Changes to an antibody Fv against a Bacteroidales DUF3791 protein

The target is a DUF3791 domain-containing protein from Bacteroidales: MNREEFEYMKEALTTDLAELLVNNYHMSAIEALDVLYASDTYAKLRDPQTGLYFQSSLYVYSLLENELATGSMG

The starting Fv, with heavy chain (HC) and light chain (LC) each numbered sequentially: VH: EVQLVESGPSLVKPSQTLSLTCSVTGDSITSGFWNWIRKFPGNKLEFMGYIFKSGGTHYKPSLKSRISITRDTSKNQYFLQLNSVTAEDTATYYCARPGNYPPGSLHVMAYWGQGTSVTVSS VL: DIQMTQTTSSLSASLGDGITISCRASQDISNALNWYQQKPDGTVKLLIYYASSLESGVPSRFSGSGSGTDYSLTISNLEQEDIATYFCQQSFVSPSTFGGGTKLEIK

Backbone model:
């Protein structure tokens, strides 16, 4: 995998995931980024060995939703 | 406005290399992801691979040992080479480019060529 | 890989009718479902992305619906230009995969 391609795809996914959180959980942009960056889903996304950067935003978002639901903010 | 046109031979003998050209107008191939997709008899569509703006490539794993995608940025063209073809490679070959569709996927193809039919036969 | 199934391989209908083309995924694809039209001359174009979003320039008589594993393309008020083969595609997980196509003929 080309590092430029990885960074491009990761940043596109990050933008999409933040927007999905804003729209679906009614977060501010700052709150959405804070939640995203603290998540295990994001930690795996930024690890090229997991291959998540090549998956769709909706697929990665489904992993994030499951993490939020199982850890369920409470 | 983005247009893609496939060209190349319509008949290739088994064990030879299939070589196709995609000529692009309306956008630079140094921007985005430039794909090859094929449609088999019976309408089965298969993603083959792409070349990314930096020149990096990604291939379907089952084709990885036989496929090469390259480009000539001065002609705004990119190319498919598929080595050691068999009759199972008989298909219509398309070049394609994704659109910008948030939430993004690089596999939602907004722009397609008309396709070029290739038969692999003795 | 996710298998995409279009069980109806061909349909015949009259001008002015409506038809529905079905597509089923082997697992939940969270609306990452796209529809393409291939005309007899080989021209392919995107019709619907993300299950129900209409691509720019596509007539409003085309619509998409569904969720989970079951999706549909509906064409109302059929016109001669709608003679084509219609493919669904999942873009949820890599590798992206396509249905086997549904050929529409106008009688």
């Amino acid at each position: 995998m080309n590092r430029e391609e990885f960074e491009y795809m990761k940043e596109a996914l990050t933008t999409d995931l933040a927007e999905l959180l804003v729209n679906n959980y009614h977060m501010s942009a700052i709150e959405a980024l804070d939640v995203l960056y603290a998540s295990d889903t994001y930690a795996k996304l930024r690890d090229p060995q997991t291959g998540l950067y090549f998956q769709s935003s909706l697929y990665v978002y489904s992993l994030l939703e499951n993490e939020l639901a199982t850890g369920s903010m409470g | 406005e983005v247009q893609l046109v496939e060209s190349g031979p319509s008949l290739v003998k088994p064990s030879q290399t299939l070589s196709l050209t995609c000529s692009v107008t309306g956008d630079s191939i140094t921007s985005g992801f430039w794909n090859w997709i094929r449609k088999f008899p019976g309408n089965k569509l298969e993603f083959m691979g792409y070349i990314f703006k930096s020149g990096g490539t990604h291939y379907k794993p089952s084709l990885k040992s036989r496929i090469s995608i390259t480009r000539d940025t001065s002609k705004n063209q990119y190319f498919l080479q598929l080595n050691s073809v068999t009759a199972e490679d008989t298909a219509t070959y398309y070049c394609a480019r994704p659109g910008n569709y948030p939430p993004g996927s690089l596999h939602v193809m907004a722009y397609w060529g008309q396709g070029t039919s290739v038969t692999v036969s003795s | 890989d996710i298998q995409m199934t279009q069980t109806t391989s061909s349909l015949s209908a009259s001008l002015g009718d409506g038809i529905t083309i079905s597509c089923r995924a082997s697992q939940d694809i969270s609306n990452a479902l796209n529809w393409y039209q291939q005309k007899p001359d080989g021209t392919v174009k995107l019709l619907i992305y993300y299950a129900s979003s209409l691509e720019s320039g596509v007539p409003s008589r085309f619509s998409g619906s569904g969720s989970g594993t079951d999706y549909s393309l509906t064409i109302s008020n059929l016109e001669q230009e709608d003679i084509a083969t219609y493919f669904c595609q999942q873009s949820f997980v890599s590798p992206s995969t396509f249905g086997g196509g549904t050929k529409l003929e106008i009688k």

All structures and binding outcomes here are computed predictions about the interface, and none has been checked by experiment.

The first variant combines HC P103T and L106W in CDR-H3 with LC F92I in CDR-L3, and is predicted to bind more weakly than the start. HC Pro103 lies against target Asp16, Leu20 and Leu58; threonine keeps only Leu58, although it adds a backbone hydrogen bond to target Ser57. HC Trp106 trades target Phe54 for Ala12, and LC Ile92 lets go of target Leu58. Thinner hydrophobic coverage may outweigh the new contacts, and the start remains the incumbent.

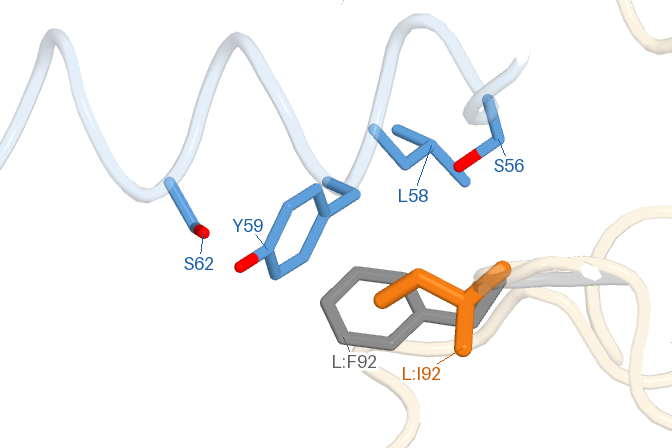
LC F92I beside target Ser56, Leu58 and Tyr59, with the old side chain gray, the new one orange and target residues blue. Each close-up shows one of several predicted models, with close polar atoms joined by dashes; a bond that most other predictions lack is treated as absent in the text.

With HC F52Y in CDR-H2 and LC V93T in CDR-L3, the modelled interface deteriorates sharply. In the incumbent, HC Phe52 rests on a helix at target Glu4, Glu5 and Tyr8, while LC Val93 meets target Tyr59. Both changes bring a hydroxyl into a packing contact, but the variant cannot be placed reliably, so the cause stays open.

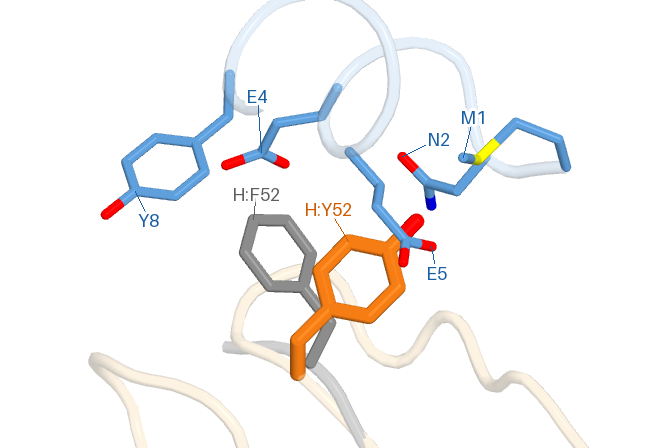
HC F52Y, laid onto the incumbent's pose, near target Glu4, Glu5 and Tyr8.

Pairing HC G56L in CDR-H2 with HC L106Q is expected to hurt. HC Gly56 only grazes target Asn2, and leucine makes fuller contact there. HC Gln106 keeps the old leucine's contact with target Met9 but loses Phe54. The cost could lie in that loss or in replacing glycine, which allows backbone conformations that other residues disfavor.

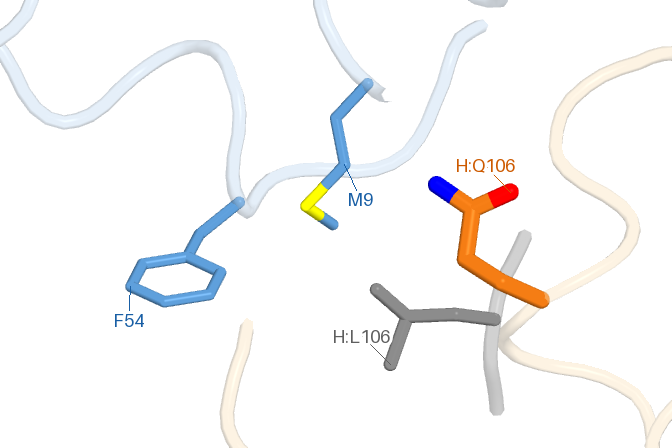
HC L106Q with target Met9 and Phe54.

HC G56L together with HC P103L greatly reduces predicted binding. The changes add bulk near target Asn2 and remove a rigid proline from the patch formed by target Asp16, Leu20 and Leu58. No dependable pose emerges to show how either leucine sits.

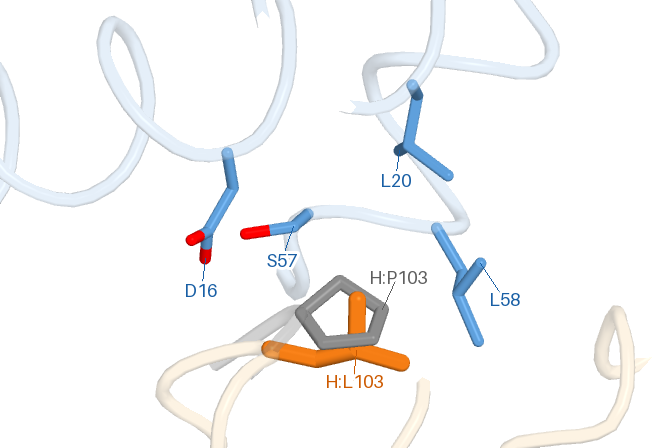
HC P103L, superposed on the incumbent's pose, with target Asp16, Leu20, Ser57 and Leu58.

A variant carrying HC K53R and H58V, both in CDR-H2, is predicted to bind far more weakly. HC Lys53 scarcely reaches target Tyr8, whereas HC His58 leans on target Phe54. A short, branched valine may be a poor substitute for that flat ring, though the new geometry is too uncertain to confirm it.

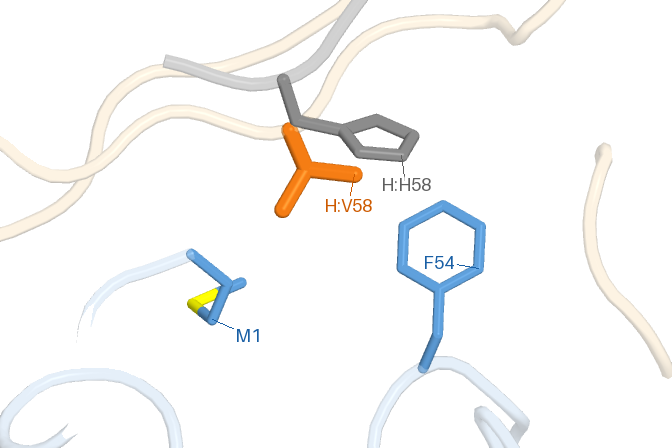
HC H58V with target Met1 and Phe54.

HC S105P in CDR-H3 plus LC F92W is expected to hurt badly. HC Ser105 has no lasting contact with the target, but proline could reshape its loop. LC Phe92 covers target Leu58 and Tyr59, where tryptophan would need more room. Both explanations are conjecture, since the complex has no trustworthy arrangement.

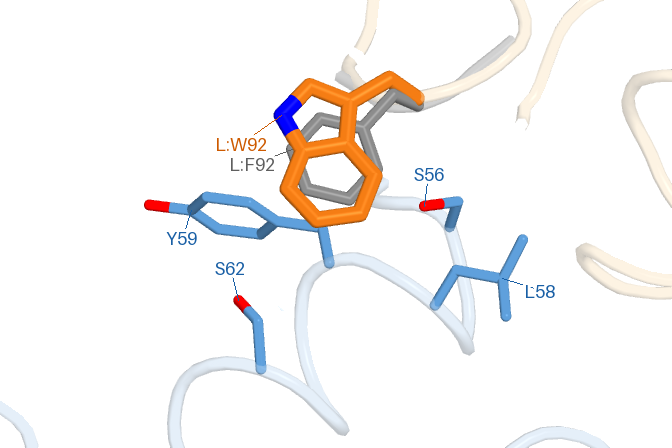
LC F92W near target Ser56, Leu58 and Tyr59.

Combining HC F52L with the CDR-L3 changes LC S91L and V93I is predicted to weaken binding severely. This removes the aromatic ring lying on target Glu4, Glu5 and Tyr8, and enlarges the side chains near target Ser56 and Tyr59. Again the Fv finds no convincing placement, so contacts cannot single out a cause.

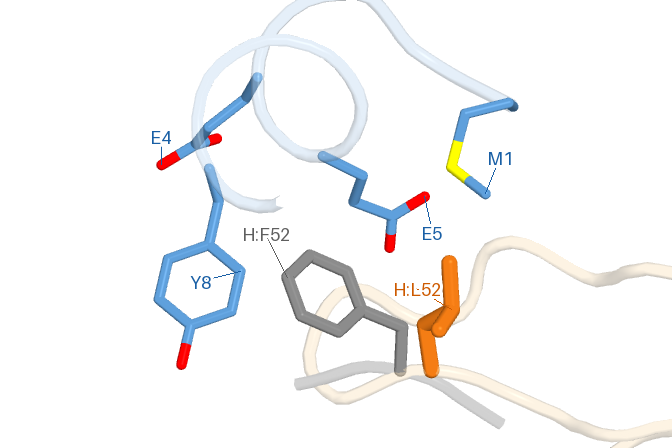
HC F52L alongside target Glu4, Glu5 and Tyr8.

With HC P103L, HC H107R and LC V93T, the modelled interface improves. HC Leu103 retains proline's contacts with target Asp16, Leu20 and Leu58 and adds a backbone hydrogen bond to target Ser57. Further along CDR-H3, HC His107 only brushes target Phe54, while the longer arginine lies against it and hydrogen bonds to its backbone. LC Thr93 stays on target Tyr59. The added CDR-H3 interactions plausibly explain the gain, but HC P103L and LC V93T have each appeared in a losing variant, so context seems to matter. All three changes pass into the new incumbent.

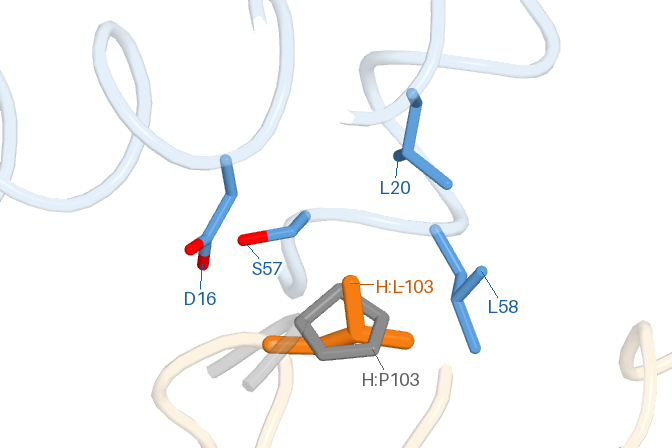
HC P103L among target Asp16, Leu20, Ser57 and Leu58.

On this background, HC G56L, HC T57I and LC F92L leave predicted binding greatly reduced. The incumbent's LC Phe92 hydrogen bonds through its backbone to target Ser56 and spans target Leu58 and Tyr59, while HC Thr57 in CDR-H2 makes no consistent contact. Losing the ring or the HC glycine could be responsible, but no reliable model of the complex is available to decide.

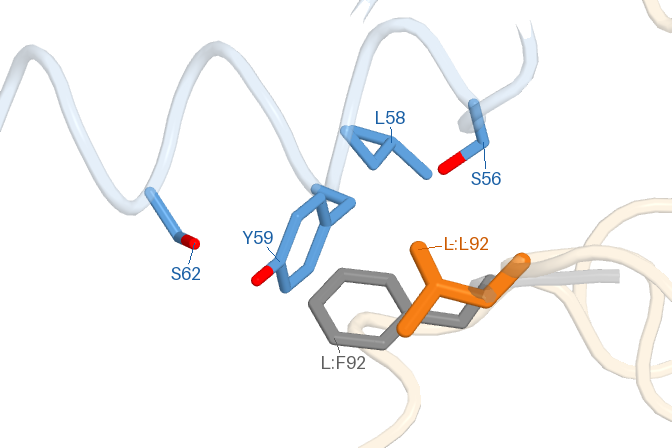
LC F92L, laid onto the incumbent's pose, by target Ser56, Leu58 and Tyr59.

The variant with HC F52Y and G56L is predicted to bind much more weakly. Here the Fv adopts a different pose. HC residue 52 leaves target Asn2, Glu4 and Glu5 and only skims target Val35, Glu67 and Leu68, while HC Leu56 settles on target Asp34 and Val35. The move suggests that the original site accommodates this pair poorly.

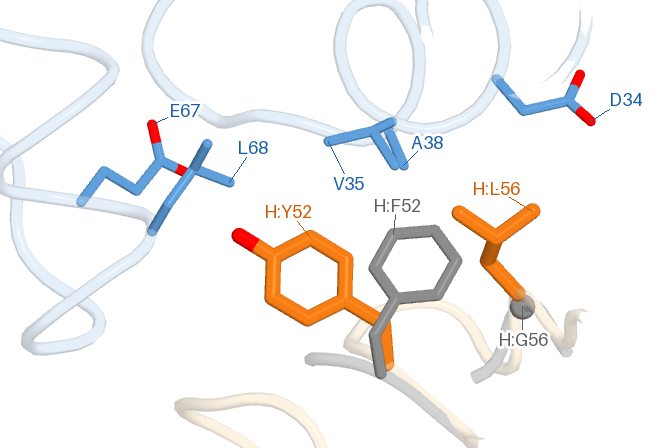
HC F52Y and G56L, with the incumbent laid onto the variant's pose, near target Asp34, Val35, Glu67 and Leu68.

HC L106Q paired with LC A32L in CDR-L1 is predicted to strengthen binding. LC Ala32 hardly reaches target Leu58; leucine packs against it, and LC Ser30 joins in. Meanwhile HC residue 106 gives up target Met9, and HC Gly104 loses its backbone hydrogen bond to target Asp16. Better burial of target Leu58 probably outweighs these losses, although the changes are not tested separately. Both are carried forward in the incumbent.

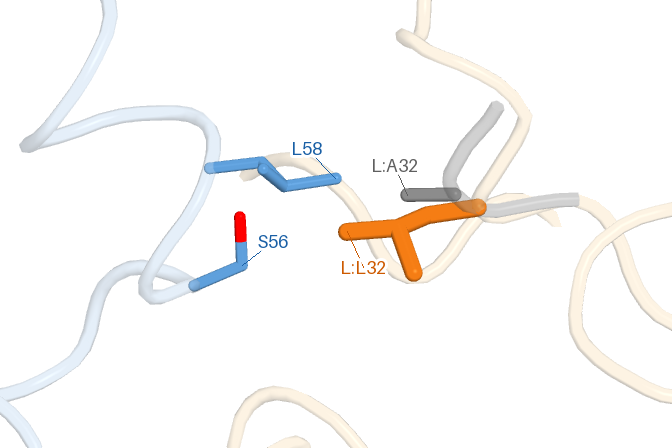
LC A32L with target Ser56 and Leu58.

When HC F33L in CDR-H1, HC S54E in CDR-H2 and LC L33V in CDR-L1 come together, the modelled interface deteriorates markedly. HC Phe33 covers target Tyr8 and Met9, whereas leucine keeps only a glancing touch on Met9. HC Glu54 contacts target Glu4 as serine does, but brings like charges together. LC residue 33 stays off the interface. Lost aromatic packing and repulsion are both plausible costs, and renewed contact between HC Gln106 and target Met9 does not rescue the variant.

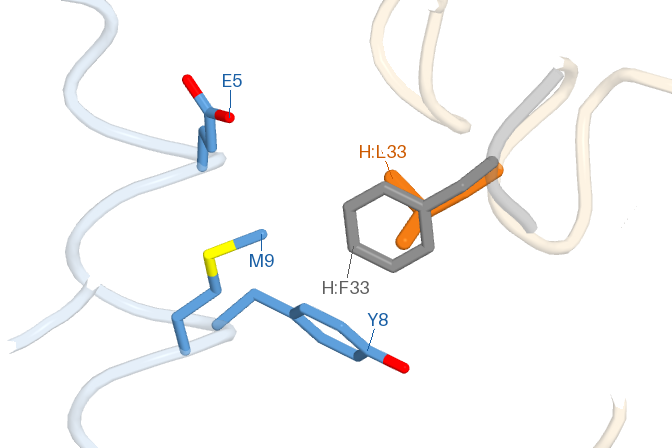
HC F33L next to target Glu5, Tyr8 and Met9.

HC G56I with LC T93L is expected to hurt considerably. HC Ile56 gains packing against target Asn2, and LC Leu93 stays on target Tyr59, but neighboring LC Phe92 loses its backbone-to-backbone hydrogen bond with target Ser56. These modest differences do not fully explain so large a drop.

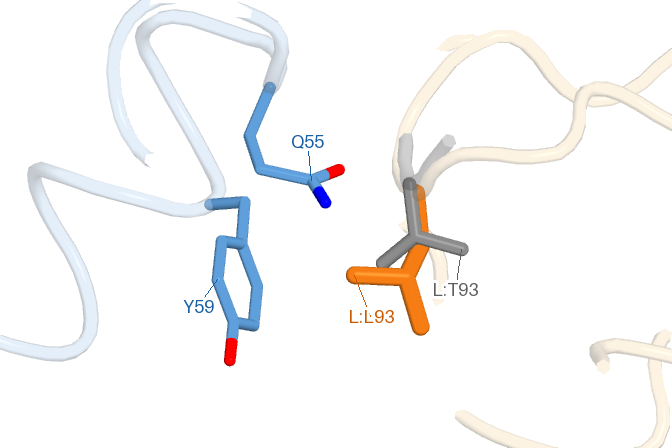
LC T93L with target Gln55 and Tyr59.

A variant with HC L103Y and LC S91R is predicted to bind more tightly. In the current incumbent, HC Leu103 contacts only target Ser57 and Leu58; tyrosine keeps both and reaches target Asp16 and Leu20 again. LC Arg91, like the serine it replaces, merely grazes target Ser56. The broad ring with its polar tip seems suited to this mixed patch and is the likelier contributor, though it is not isolated. Both changes are kept.

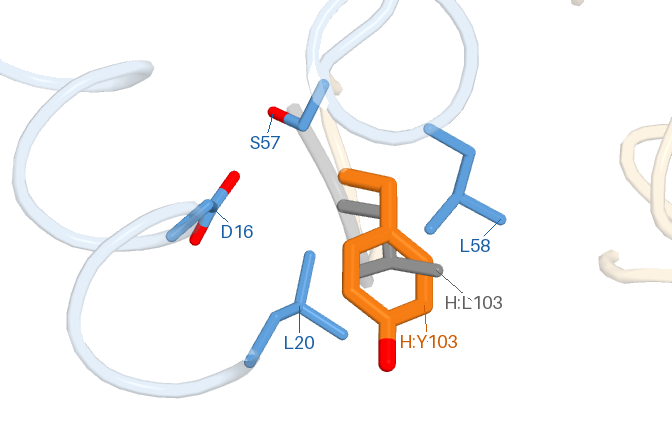
HC L103Y among target Asp16, Leu20, Ser57 and Leu58.

Changing CDR-L3 with LC F92G, T93Y and S94E sharply reduces predicted binding. LC Gly92 makes backbone hydrogen bonds but has no ring to cover target Leu58 and Tyr59. LC residue 93 moves from target Tyr59 to Leu58, and LC residue 94 exchanges target Phe54 and its hydrogen bond to Gln55 for contact with Ser56. The pose shifts: LC Arg91 gains a salt bridge to target Asp16 and HC Lys53 meets target Glu4, but HC Tyr50 loses packing on target Glu5, and HC Phe52 and Lys53 leave target Tyr8. This suggests that CDR-L3 helps position the HC as well. The incumbent stands.

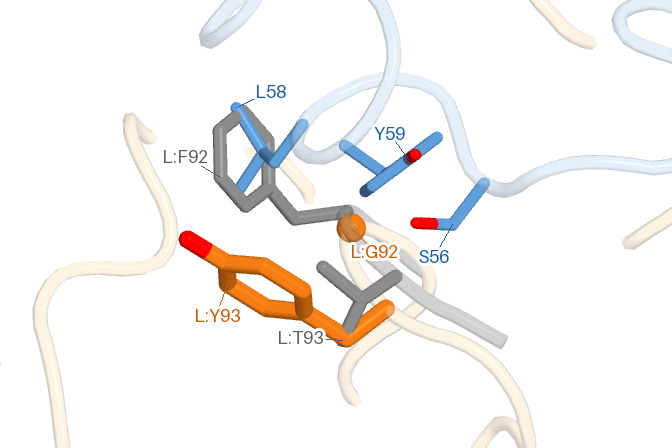
LC F92G and T93Y, with the incumbent laid onto the variant's pose, beside target Ser56, Leu58 and Tyr59.

The best design carries HC P103Y, L106Q and H107R with LC A32L, S91R and V93T. Its interface is modelled with confidence, and it is predicted to bind far more tightly than the start.

Its sequence is: VH: EVQLVESGPSLVKPSQTLSLTCSVTGDSITSGFWNWIRKFPGNKLEFMGYIFKSGGTHYKPSLKSRISITRDTSKNQYFLQLNSVTAEDTATYYCARPGNYPYGSQRVMAYWGQGTSVTVSS VL: DIQMTQTTSSLSASLGDGITISCRASQDISNLLNWYQQKPDGTVKLLIYYASSLESGVPSRFSGSGSGTDYSLTISNLEQEDIATYFCQQRFTSPSTFGGGTKLEIK

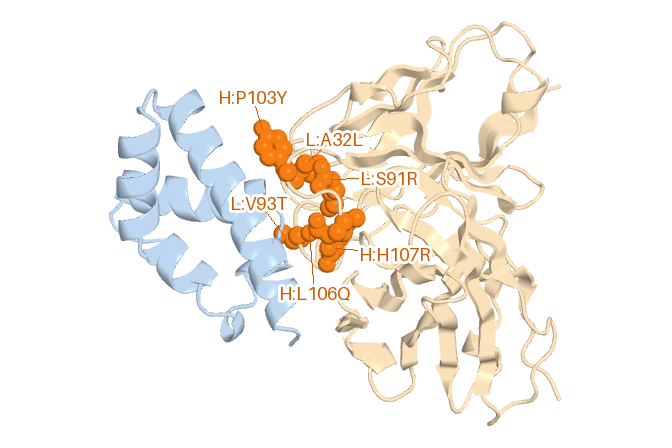
The whole final complex, with the target pale blue, the binder pale orange and side chains that differ from the start as orange spheres.

Since every variant combines changes, the preferences at single positions are inferences. The predictions favor enclosing target Leu58, with leucine at LC 32, phenylalanine at LC 92 and a large side chain at HC 103, preferably tyrosine, that also reaches target Asp16 and Leu20. Around target Phe54 they favor HC Tyr50, HC His58 and the long HC Arg107. The backbones of LC Ser94 and Phe92 hydrogen bond to target Gln55 and Ser56, and a compact LC Thr93 meets target Tyr59. The helix bearing target Glu4, Glu5, Tyr8 and Met9 appears best served by aromatics: HC Phe33, Phe52 and Tyr50, the last also hydrogen bonding to Glu5. Direct contact from HC 106 seems dispensable.

The predictions argue against replacing HC Phe52 or LC Phe92, even with another aromatic, and against a bulky aliphatic residue in place of HC Gly56, since every such variant fares worse. On thinner evidence, they also discourage shrinking HC Phe33 or His58, putting proline at HC 105, or placing an acidic side chain at HC 54 beside target Glu4.